# Walking a Five-Helix Minibinder Across a Barstar-Family Surface

The target is a barstar family protein from a Clostridiales bacterium, and the sequence used may be only one of its domains. The binder is an 89-residue minibinder. Every structure here is a prediction, and so is every verdict on binding; nothing has been tested at the bench.

Target sequence: MNIYLLDGKDMTNRDEAYRVIAREMNLPEWFGNNLDALYDCLSEQSKDTAVIFVNTAIAEENLGEYSEKMLACFRDAAQECGYFFKEKR

Starting binder sequence: PILEEAKEFLKGAETVEEAIDLAIEFAVKLLGKYGVSSDEIKKDYEEVKENETDSEAEKYKKIYKIVKKAFSLIGLDKYAANFFLLIFQ

Co-folded model of the target and the binder:
């Protein structure tokens, strides 16, 4: 099982948020820093995946409404692909 | 049945930090049941708690490594990931 831990404290702006996600989840160098690219990468993960996203309140503080769009990508991909996703404020 | 015992053992935790304390305690007790020393596991956990610069995500990664080590010492590696995820449920 691949367990990925993401920390909203590290996501000080959109570019940093994508850098953190790409680093932690070992996303390819050609990964586009946008919601469509994010969803595509998240939806390619196996059922043997777990994602834990902590400090989402801080991510919301830093990113505003955009943090909710990112979290929706994580929730939707995990639900569709059948893997574990947990968010912690 | 090990994961069910673990789930019940962690049931009283109100925070992730409390769940981690209980998870390590459960792992230590489990090692004792198998006649294996828990000294290294306890030392590793103290080092995680004493670190003041790690982010929460970095701490959780270190906790997962400790959990994997403990389960590996008694040949129960396949339960380590799901046991770790109980901390966040």
């Amino acid at each position: 099982m691949n367990i990925y831990l993401l920390d909203g404290k590290d996501m000080t702006n959109r570019d940093e948020a994508y850098r953190v996600i790409a680093r932690e989840m070992n996303l390819p160098e050609w990964f586009g820093n946008n919601l469509d690219a994010l969803y595509d990468c998240l939806s390619e993960q196996s059922k043997d995946t777990a994602v834990i996203f902590v400090n989402t309140a801080i991510a919301e503080e830093n990113l505003g409404e955009y943090s909710e769009k990112m979290l929706a990508c994580f929730r939707d991909a995990a639900q569709e692909c059948g893997y574990f996703f947990k968010e912690k404020r | 049945p090990i994961l069910e015992e673990a789930k019940e053992f962690l049931k009283g935790a109100e925070t992730v930090e409390e769940a981690i304390d209980l998870a390590i305690e459960f792992a230590v007790k489990l090692l004792g049941k198998y006649g294996v020393s828990s000294d290294e596991i306890k030392k590793d956990y103290e080092e995680v708690k004493e670190n003041e610069t790690d982010s929460e995500a970095e701490k959780y990664k270190k906790i997962y490594k400790i959990v994997k080590k403990a389960f590996s010492l008694i040949g129960l590696d396949k339960y380590a990931a799901n046991f770790f995820l109980l901390i966040f449920q």

The starting design sits on the target with two helices. Helix 4 brings Glu56, Ala57, Tyr60, Lys61 and Tyr64. Tyr60 lies against the target's Leu5 and Val54, Lys61 forms a salt bridge with target Glu24, and Tyr64 covers target Ile3. Ala57 touches target Leu5 and Asp7, and its backbone hydrogen-bonds to Asp7. Glu56 also makes a backbone hydrogen bond to Asp7, although its own negative charge sits close to that acid, and it hydrogen-bonds to target Asn55.

Helix 5 supplies a greasier patch. Ala81 rests on target Met1, Phe84 on Ile3, Leu85 on Met1, Ile3, Ala50 and Phe84, and Phe88 on Ile52.

Each round compares a variant with the incumbent, meaning the best design so far. A variant that ranks higher becomes the new incumbent; otherwise its mutations are dropped.

## Round 1: Ser55 to Asp, Glu56 to Pro, Tyr64 to Phe, Ile87 to Leu

Together, these four mutations underperform the starting design in silico, so it remains the incumbent. Ser55, in the loop before helix 4, only grazes target Asp7; Asp55 sets a negative charge near that acid, and repulsion may contribute to the loss. Pro56 keeps just a slight contact with target Asn55, without the hydrogen bonds of Glu56. Neighboring Ala57 loses its contact with Leu5 and its backbone hydrogen bond to Asp7. Phe64 still covers Ile3, and position 87 has no steady contact either way. The separate effects can't be untangled.

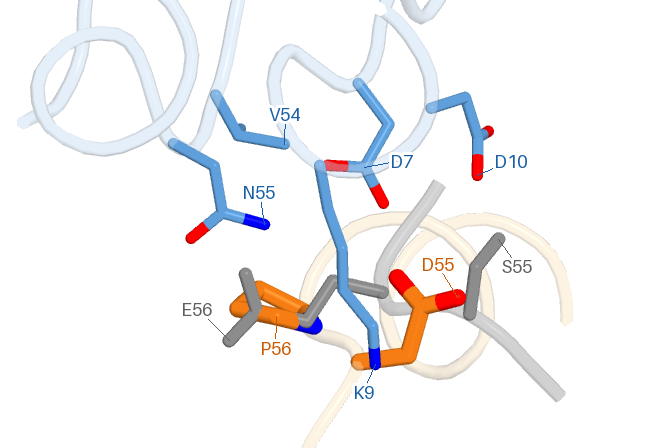
Binder mutations Glu56 to Pro and Ser55 to Asp near target residues Asp7, Lys9, Asp10, Val54 and Asn55, with the old side chains in gray, the new ones in orange and the target's in blue. These views use one predicted model apiece and draw its polar contacts as dashes; some don't hold up in repeat predictions, and the text doesn't count them.

## Round 2: Glu56 to Asp

This single mutation is predicted to stabilize the complex, and it is carried forward. Glu56 had its charge near target Asp7. Asp56 instead forms a salt bridge with target Lys9 while keeping the hydrogen bond to Asn55. The likely gain is a negative charge paired with a positive one rather than crowded by another negative. There are costs: the backbone hydrogen bond from position 56 to Asp7 disappears, as does Ala57's contact with Leu5. At the far end of the interface, Phe88 gains a backbone hydrogen bond to target Lys88.

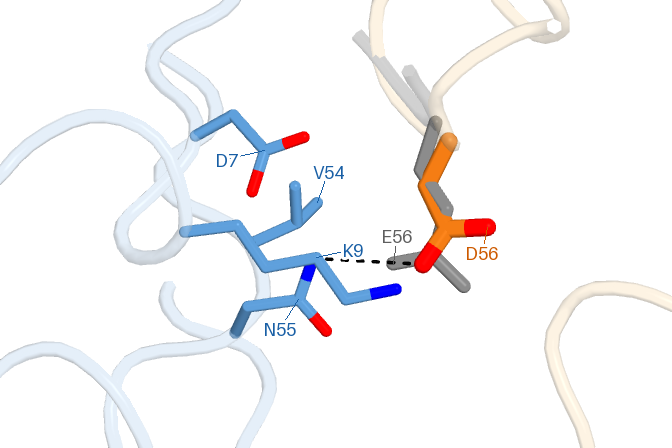
Binder mutation Glu56 to Asp beside target residues Asp7, Lys9, Val54 and Asn55.

## Round 3: Ser55 to Asn, Lys61 to Ile, Tyr64 to Ile, Leu85 to Val

The combination is expected to hurt badly, and the incumbent stays. The model no longer places the binder with confidence, so there are no new contacts to read. In the incumbent, Lys61 touches target Leu5 and pairs with Glu24, Tyr64 covers Ile3, and Leu85 fills a patch formed by Met1, Ala50 and Phe84. Ile61 has no charge to offer Glu24, which is one plausible part of the problem, but four mutations arrive together and none can be singled out.

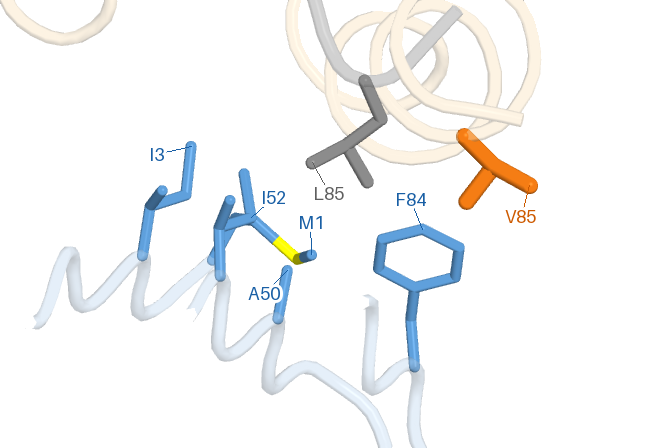
Binder mutation Leu85 to Val beside target residues Met1, Ile3, Ala50, Ile52 and Phe84.

## Round 4: Glu14 to Lys, Asp56 to Glu, Tyr64 to Trp, Ala81 to Gly

This set outperforms the incumbent in silico and replaces it. Position 56 returns to Glu, but not to its original contacts: it now lies against target Val54 and forms a salt bridge with Lys88, giving up Lys9 and Asn55. Trp64 covers Ile3 as Tyr64 did, perhaps with more aromatic surface. Gly81 makes only light contact with Met1 and Ile3, where Ala81 rested on Met1. Lys14 has no steady target contact. The backbone hydrogen bond of Phe88 moves from Lys88 to Lys86. The gain belongs to the group, not to any one member.

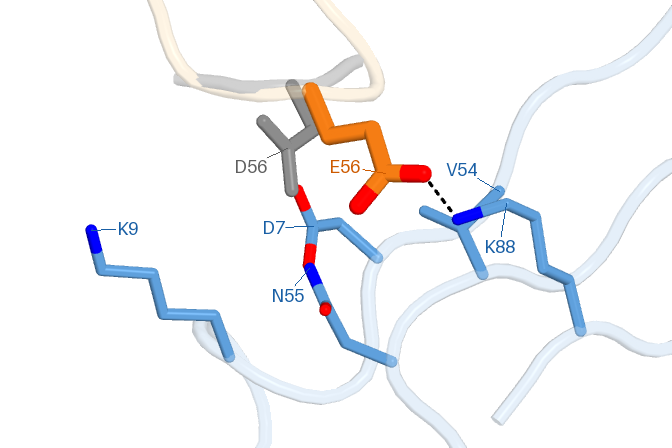
Binder mutation Asp56 to Glu beside target residues Asp7, Lys9, Val54, Asn55 and Lys88.

## Round 5: Glu56 to Arg, Tyr60 to Arg, Gly81 to Ser, Asn82 to Ala

The four are predicted to be strongly deleterious, and the incumbent holds. Again the binder has no reliable placement. What is at stake is clear from the incumbent: Glu56 pairs with target Lys88, and Tyr60 lies against Leu5 and Val54, while Gly81 and Asn82 make only light contacts near Met1. Arg56 would bring a positive charge toward a lysine, a reasonable suspect, though not one this round isolates.

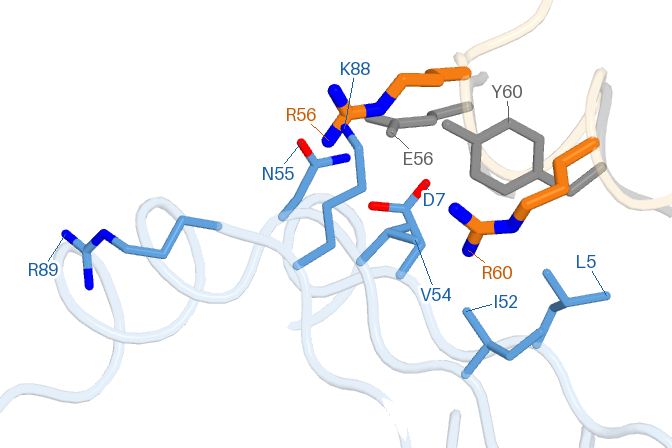
Binder mutations Glu56 to Arg and Tyr60 to Arg, laid onto the earlier design's pose, near target residues Leu5, Asp7, Ile52, Val54, Asn55, Lys88 and Arg89.

## Round 6: Glu56 to Asp, Lys61 to Asp, Phe84 to His, Phe88 to Gly

Computed ranking drops sharply, and these mutations are set aside. No dependable pose comes out. Lys61 normally pairs with target Glu24, so Asp61 would turn an attraction into a repulsion. The set also replaces Phe84, which covers Ile3, and Phe88, which touches Ile52 and Lys86. With so much altered at once, the damage can't be apportioned.

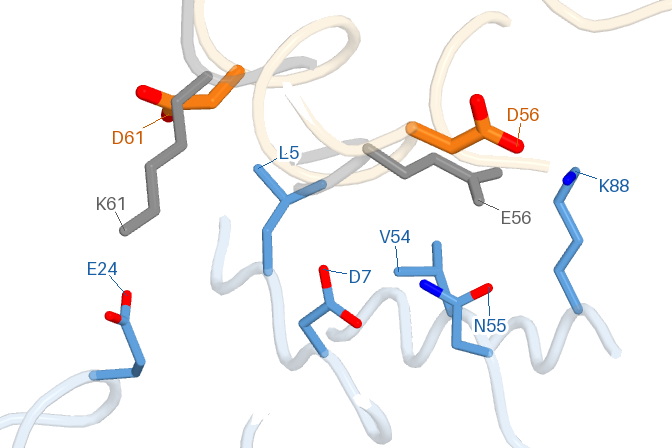
Binder mutations Glu56 to Asp and Lys61 to Asp, laid onto the earlier design's pose, near target residues Leu5, Asp7, Glu24, Val54, Asn55 and Lys88.

## Round 7: Tyr60 to Trp

Alone, this mutation is predicted to destabilize the complex by a large margin; Tyr60 stays. Trp60 still lies against target Leu5 and Val54, so the losses are elsewhere: Val16 of helix 2 leaves Lys88, Glu56 loses its salt bridge with Lys88, and Phe88 loses its backbone hydrogen bond to Lys86. Trp is bulkier than Tyr, and the extra size may disturb the fit around it.

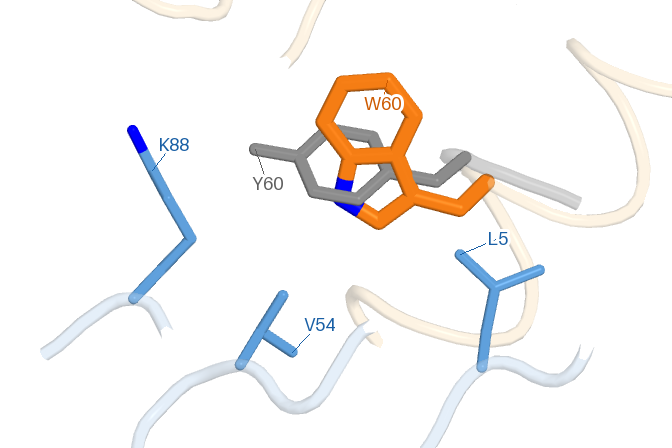
Binder mutation Tyr60 to Trp beside target residues Leu5, Val54 and Lys88.

## Round 8: Gly81 to Ala, Asn82 to Glu

The pair underperforms by a wide margin in silico, leaving the incumbent in place. Ala81 regains the contact with target Met1 seen in the starting design, while Glu82 loses the light touch that Asn82 had there. Farther away, Glu56 leaves Val54 and the backbone hydrogen bond from Phe88 to Lys86 is lost. These modest changes don't fully explain so large a drop, and the two mutations aren't separated.

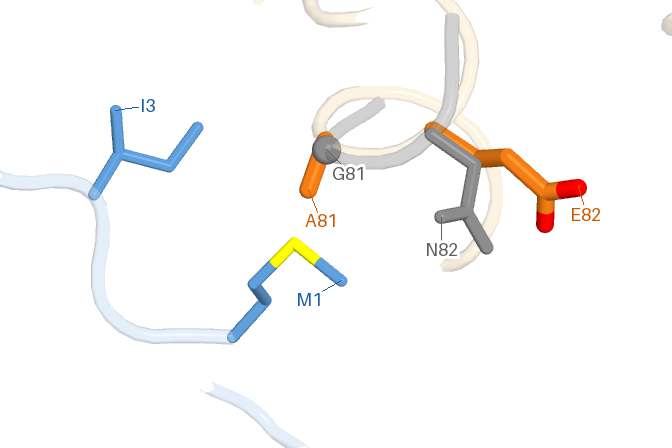
Binder mutations Gly81 to Ala and Asn82 to Glu beside target residues Met1 and Ile3.

## Round 9: Phe84 to Leu

The modelled interaction gets much weaker, and here a single mutation is responsible. Phe84 is kept. Leu84 still reaches target Ile3, but Glu56 no longer lies against Val54, and Phe88 loses its backbone hydrogen bond to Lys86. Leu is smaller than Phe and probably fills this part of the interface less completely.

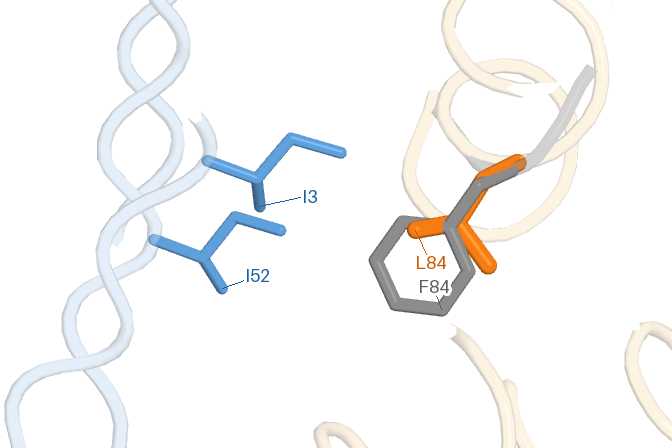
Binder mutation Phe84 to Leu beside target residues Ile3 and Ile52.

## Round 10: Phe88 to Ile, Gln89 to Met

Both mutations are discarded after a large predicted loss. Ile88 keeps target Ile52 but gives up both the side-chain contact with Lys86 and the backbone hydrogen bond to it. Met89 still touches Phe84, much as Gln89 did, and Val16 loses Lys88. The missing hydrogen bond at position 88 may contribute, but the pair was tested only together.

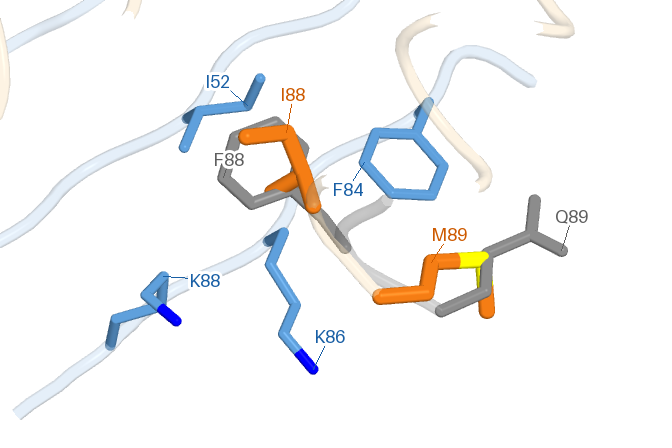
Binder mutations Phe88 to Ile and Gln89 to Met beside target residues Ile52, Phe84, Lys86 and Lys88.

## Round 11: Lys61 to Tyr, Gly81 to Asn, Phe84 to Ile, Leu85 to Ile

The group is predicted to be strongly deleterious despite some new contacts, and the incumbent survives. The side chain of Tyr61 hydrogen-bonds to the backbone of target Leu5 and to Glu24, and that of Asn81 to the backbone of Met1. Ile84 and Ile85 keep the contacts of the residues they replace. Yet Val16 loses Lys88, Glu56 loses Val54, and Phe88 loses its backbone hydrogen bond to Lys86. Neutral Tyr61 also can't replace the salt bridge to Glu24, which may matter. Counting local contacts alone would mislead here.

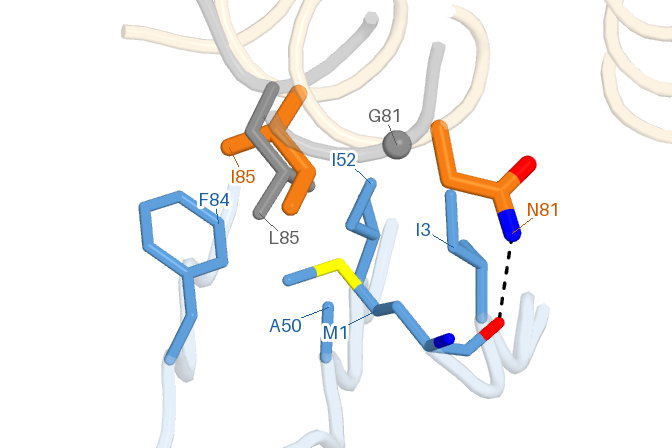
Binder mutations Leu85 to Ile and Gly81 to Asn beside target residues Met1, Ile3, Ala50, Ile52 and Phe84.

## Round 12: Ser55 to Tyr, Tyr60 to Phe, Asn82 to Tyr, Gln89 to Val

This variant ranks far below the incumbent in silico and goes no further. Tyr55 reaches target Asp10, Tyr82 settles on Met1, and Phe60 keeps Leu5 and Val54. Backbone hydrogen bonds also appear from binder Asp54 to Lys9 and from Glu56 to Asp7. Against that, Glu56 leaves Val54, and Val89 loses Phe84, perhaps because it is shorter than Gln. The contacts don't account for the size of the drop.

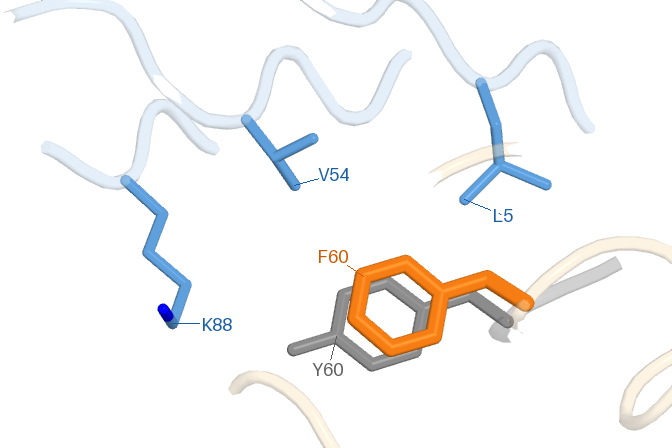
Binder mutation Tyr60 to Phe beside target residues Leu5, Val54 and Lys88.

## Round 13: Tyr60 to Trp, Phe88 to Tyr

The pair is expected to hurt substantially, so neither is kept. Trp60 now touches target Leu5 but not Val54. Tyr88 holds on to Ile52 and loses both contacts with Lys86. Glu56 drops its salt bridge with Lys88, and Lys61 leaves Leu5. Trp60 was already strongly deleterious alone in round 7, and its bulk may be enough to explain this result; what Tyr88 adds is unknown.

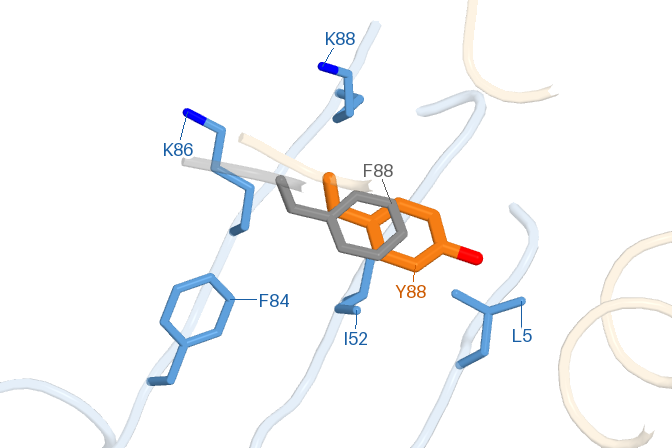
Binder mutation Phe88 to Tyr beside target residues Leu5, Ile52, Phe84, Lys86 and Lys88.

## Round 14: Ala57 to Asp, Leu85 to Phe

Prediction puts this variant far behind, and the incumbent is unchanged. The binder's position can't be modelled reliably. Ala57 sits against target Asp7, so Asp57 would bring two negative charges together, a likely source of trouble. Leu85 to Phe alters the patch at Met1, Ala50 and Phe84, and its share of the damage is unresolved.

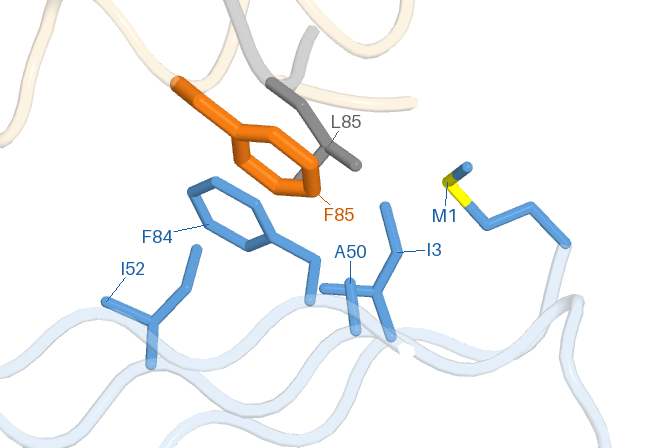
Binder mutation Leu85 to Phe beside target residues Met1, Ile3, Ala50, Ile52 and Phe84.

## Round 15: Val16 to Glu, Ala57 to Ser, Tyr60 to Asn, Asn82 to Gln

As a set, these are predicted to destabilize the complex greatly, and all four are dropped. Glu16 does form a salt bridge with target Lys88, Ser57 still touches Asp7, and Gln82 grazes Met1 as before. Asn60, however, keeps Leu5 and loses Val54, and Phe88 loses its backbone hydrogen bond to Lys86. A small polar side chain at position 60 probably covers the greasy surface poorly, though the other mutations may also contribute.

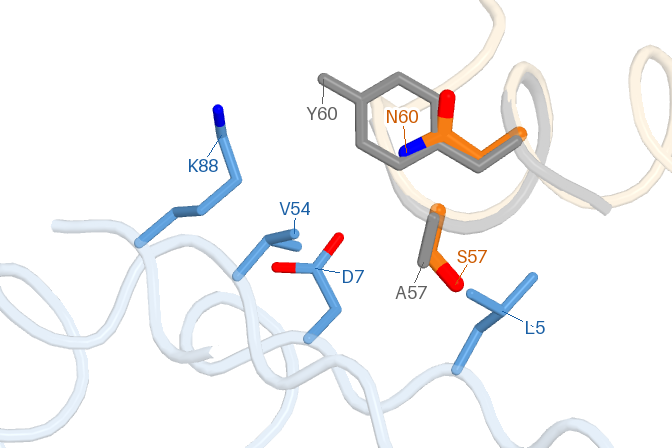
Binder mutations Ala57 to Ser and Tyr60 to Asn beside target residues Leu5, Asp7, Val54 and Lys88.

## Round 16: Glu56 to Asp, Phe84 to Leu

The modelled interaction becomes much weaker, and the incumbent remains. Asp56 hydrogen-bonds to target Asn55 but loses Val54 and the salt bridge with Lys88; its shorter side chain may be why. Leu84 still touches Ile3, and Phe88 again loses its backbone hydrogen bond to Lys86. Since Leu84 alone was strongly deleterious in round 9, the effect of Asp56 in this setting can't be isolated.

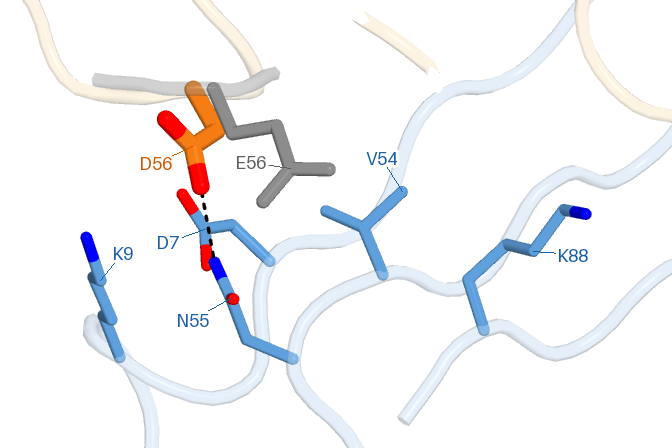
Binder mutation Glu56 to Asp beside target residues Asp7, Lys9, Val54, Asn55 and Lys88.

## Round 17: Glu17 to Asp, Ser55 to Gly

The pair is predicted to be beneficial and becomes the new incumbent. Asp17, in helix 2, has no steady target contact, just like Glu17. Gly55 grazes target Asp7 much as Ser55 did. The one clear gain is next door, where Ala57 again touches Leu5. That contact may help, but the evidence is thin, and it doesn't show which mutation deserves the credit.

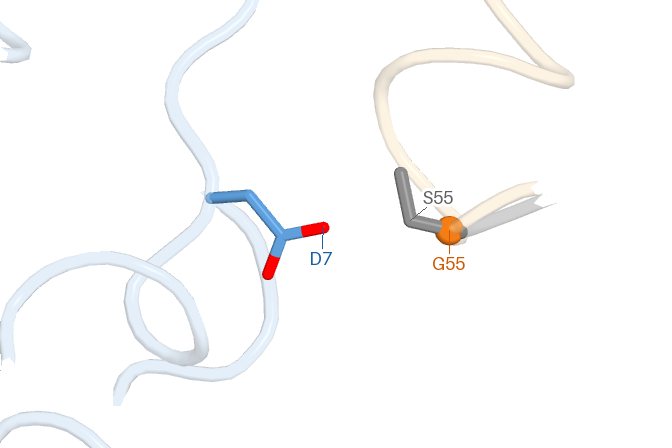
Binder mutation Ser55 to Gly beside target residue Asp7.

## The design that comes out on top

The variant from round 17 is the overall best, and it is predicted to be far better than the starting design. It differs from the start by Lys14, Asp17, Gly55, Trp64 and Gly81; position 56 ends as Glu, where it began.

Final binder sequence: PILEEAKEFLKGAKTVDEAIDLAIEFAVKLLGKYGVSSDEIKKDYEEVKENETDGEAEKYKKIWKIVKKAFSLIGLDKYAGNFFLLIFQ

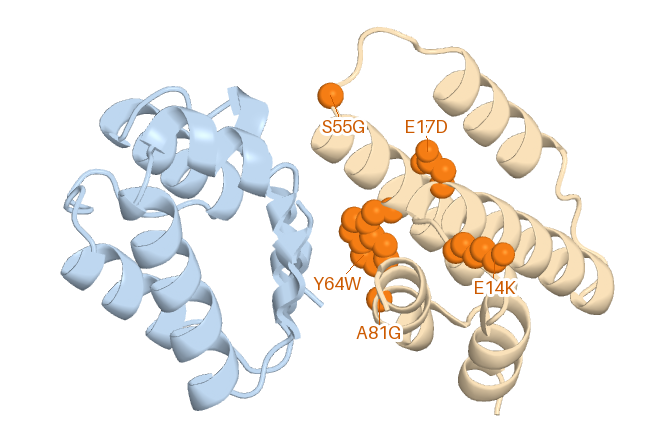
The whole final complex, with the target in pale blue, the binder in pale orange and the side chains that differ from the start shown as orange spheres.

## What this target wants from a binder

The predictions favor a greasy, well-fitted core with charges matched around it. On helix 4, Tyr60 covers target Leu5 and Val54. Trp there is strongly deleterious on its own, while Phe, Asn and Arg appear only in losing groups. An aromatic residue at position 64 suits Ile3: Trp arrived in a winning group, though its own contribution is untested.

On helix 5, position 84 favors Phe, since Leu alone costs a great deal. Leu85 and Phe88 are the best choices seen at their positions, serving the Met1, Ala50 and Phe84 patch and the Ile52 and Lys86 edge respectively. Their replacements were tested only in combinations, so the case is weaker.

Charge needs matching residue by residue. Position 61 favors Lys, opposite Glu24. Position 56 favors an acid, but which one depends on its surroundings: Asp helped early by pairing with Lys9, while the final design uses Glu to reach Val54 and Lys88. Near Asp7, added negative charge is best avoided, and small residues such as Gly55 and Ala57 are the safer choice. Gly81 also belongs to the best design, though why it suits the site remains unclear.

Finally, a new contact is not an improvement in itself. Several variants gain hydrogen bonds or salt bridges and still rank far lower, often while losing contacts elsewhere. The predictions favor keeping the whole interface in register over decorating one corner of it.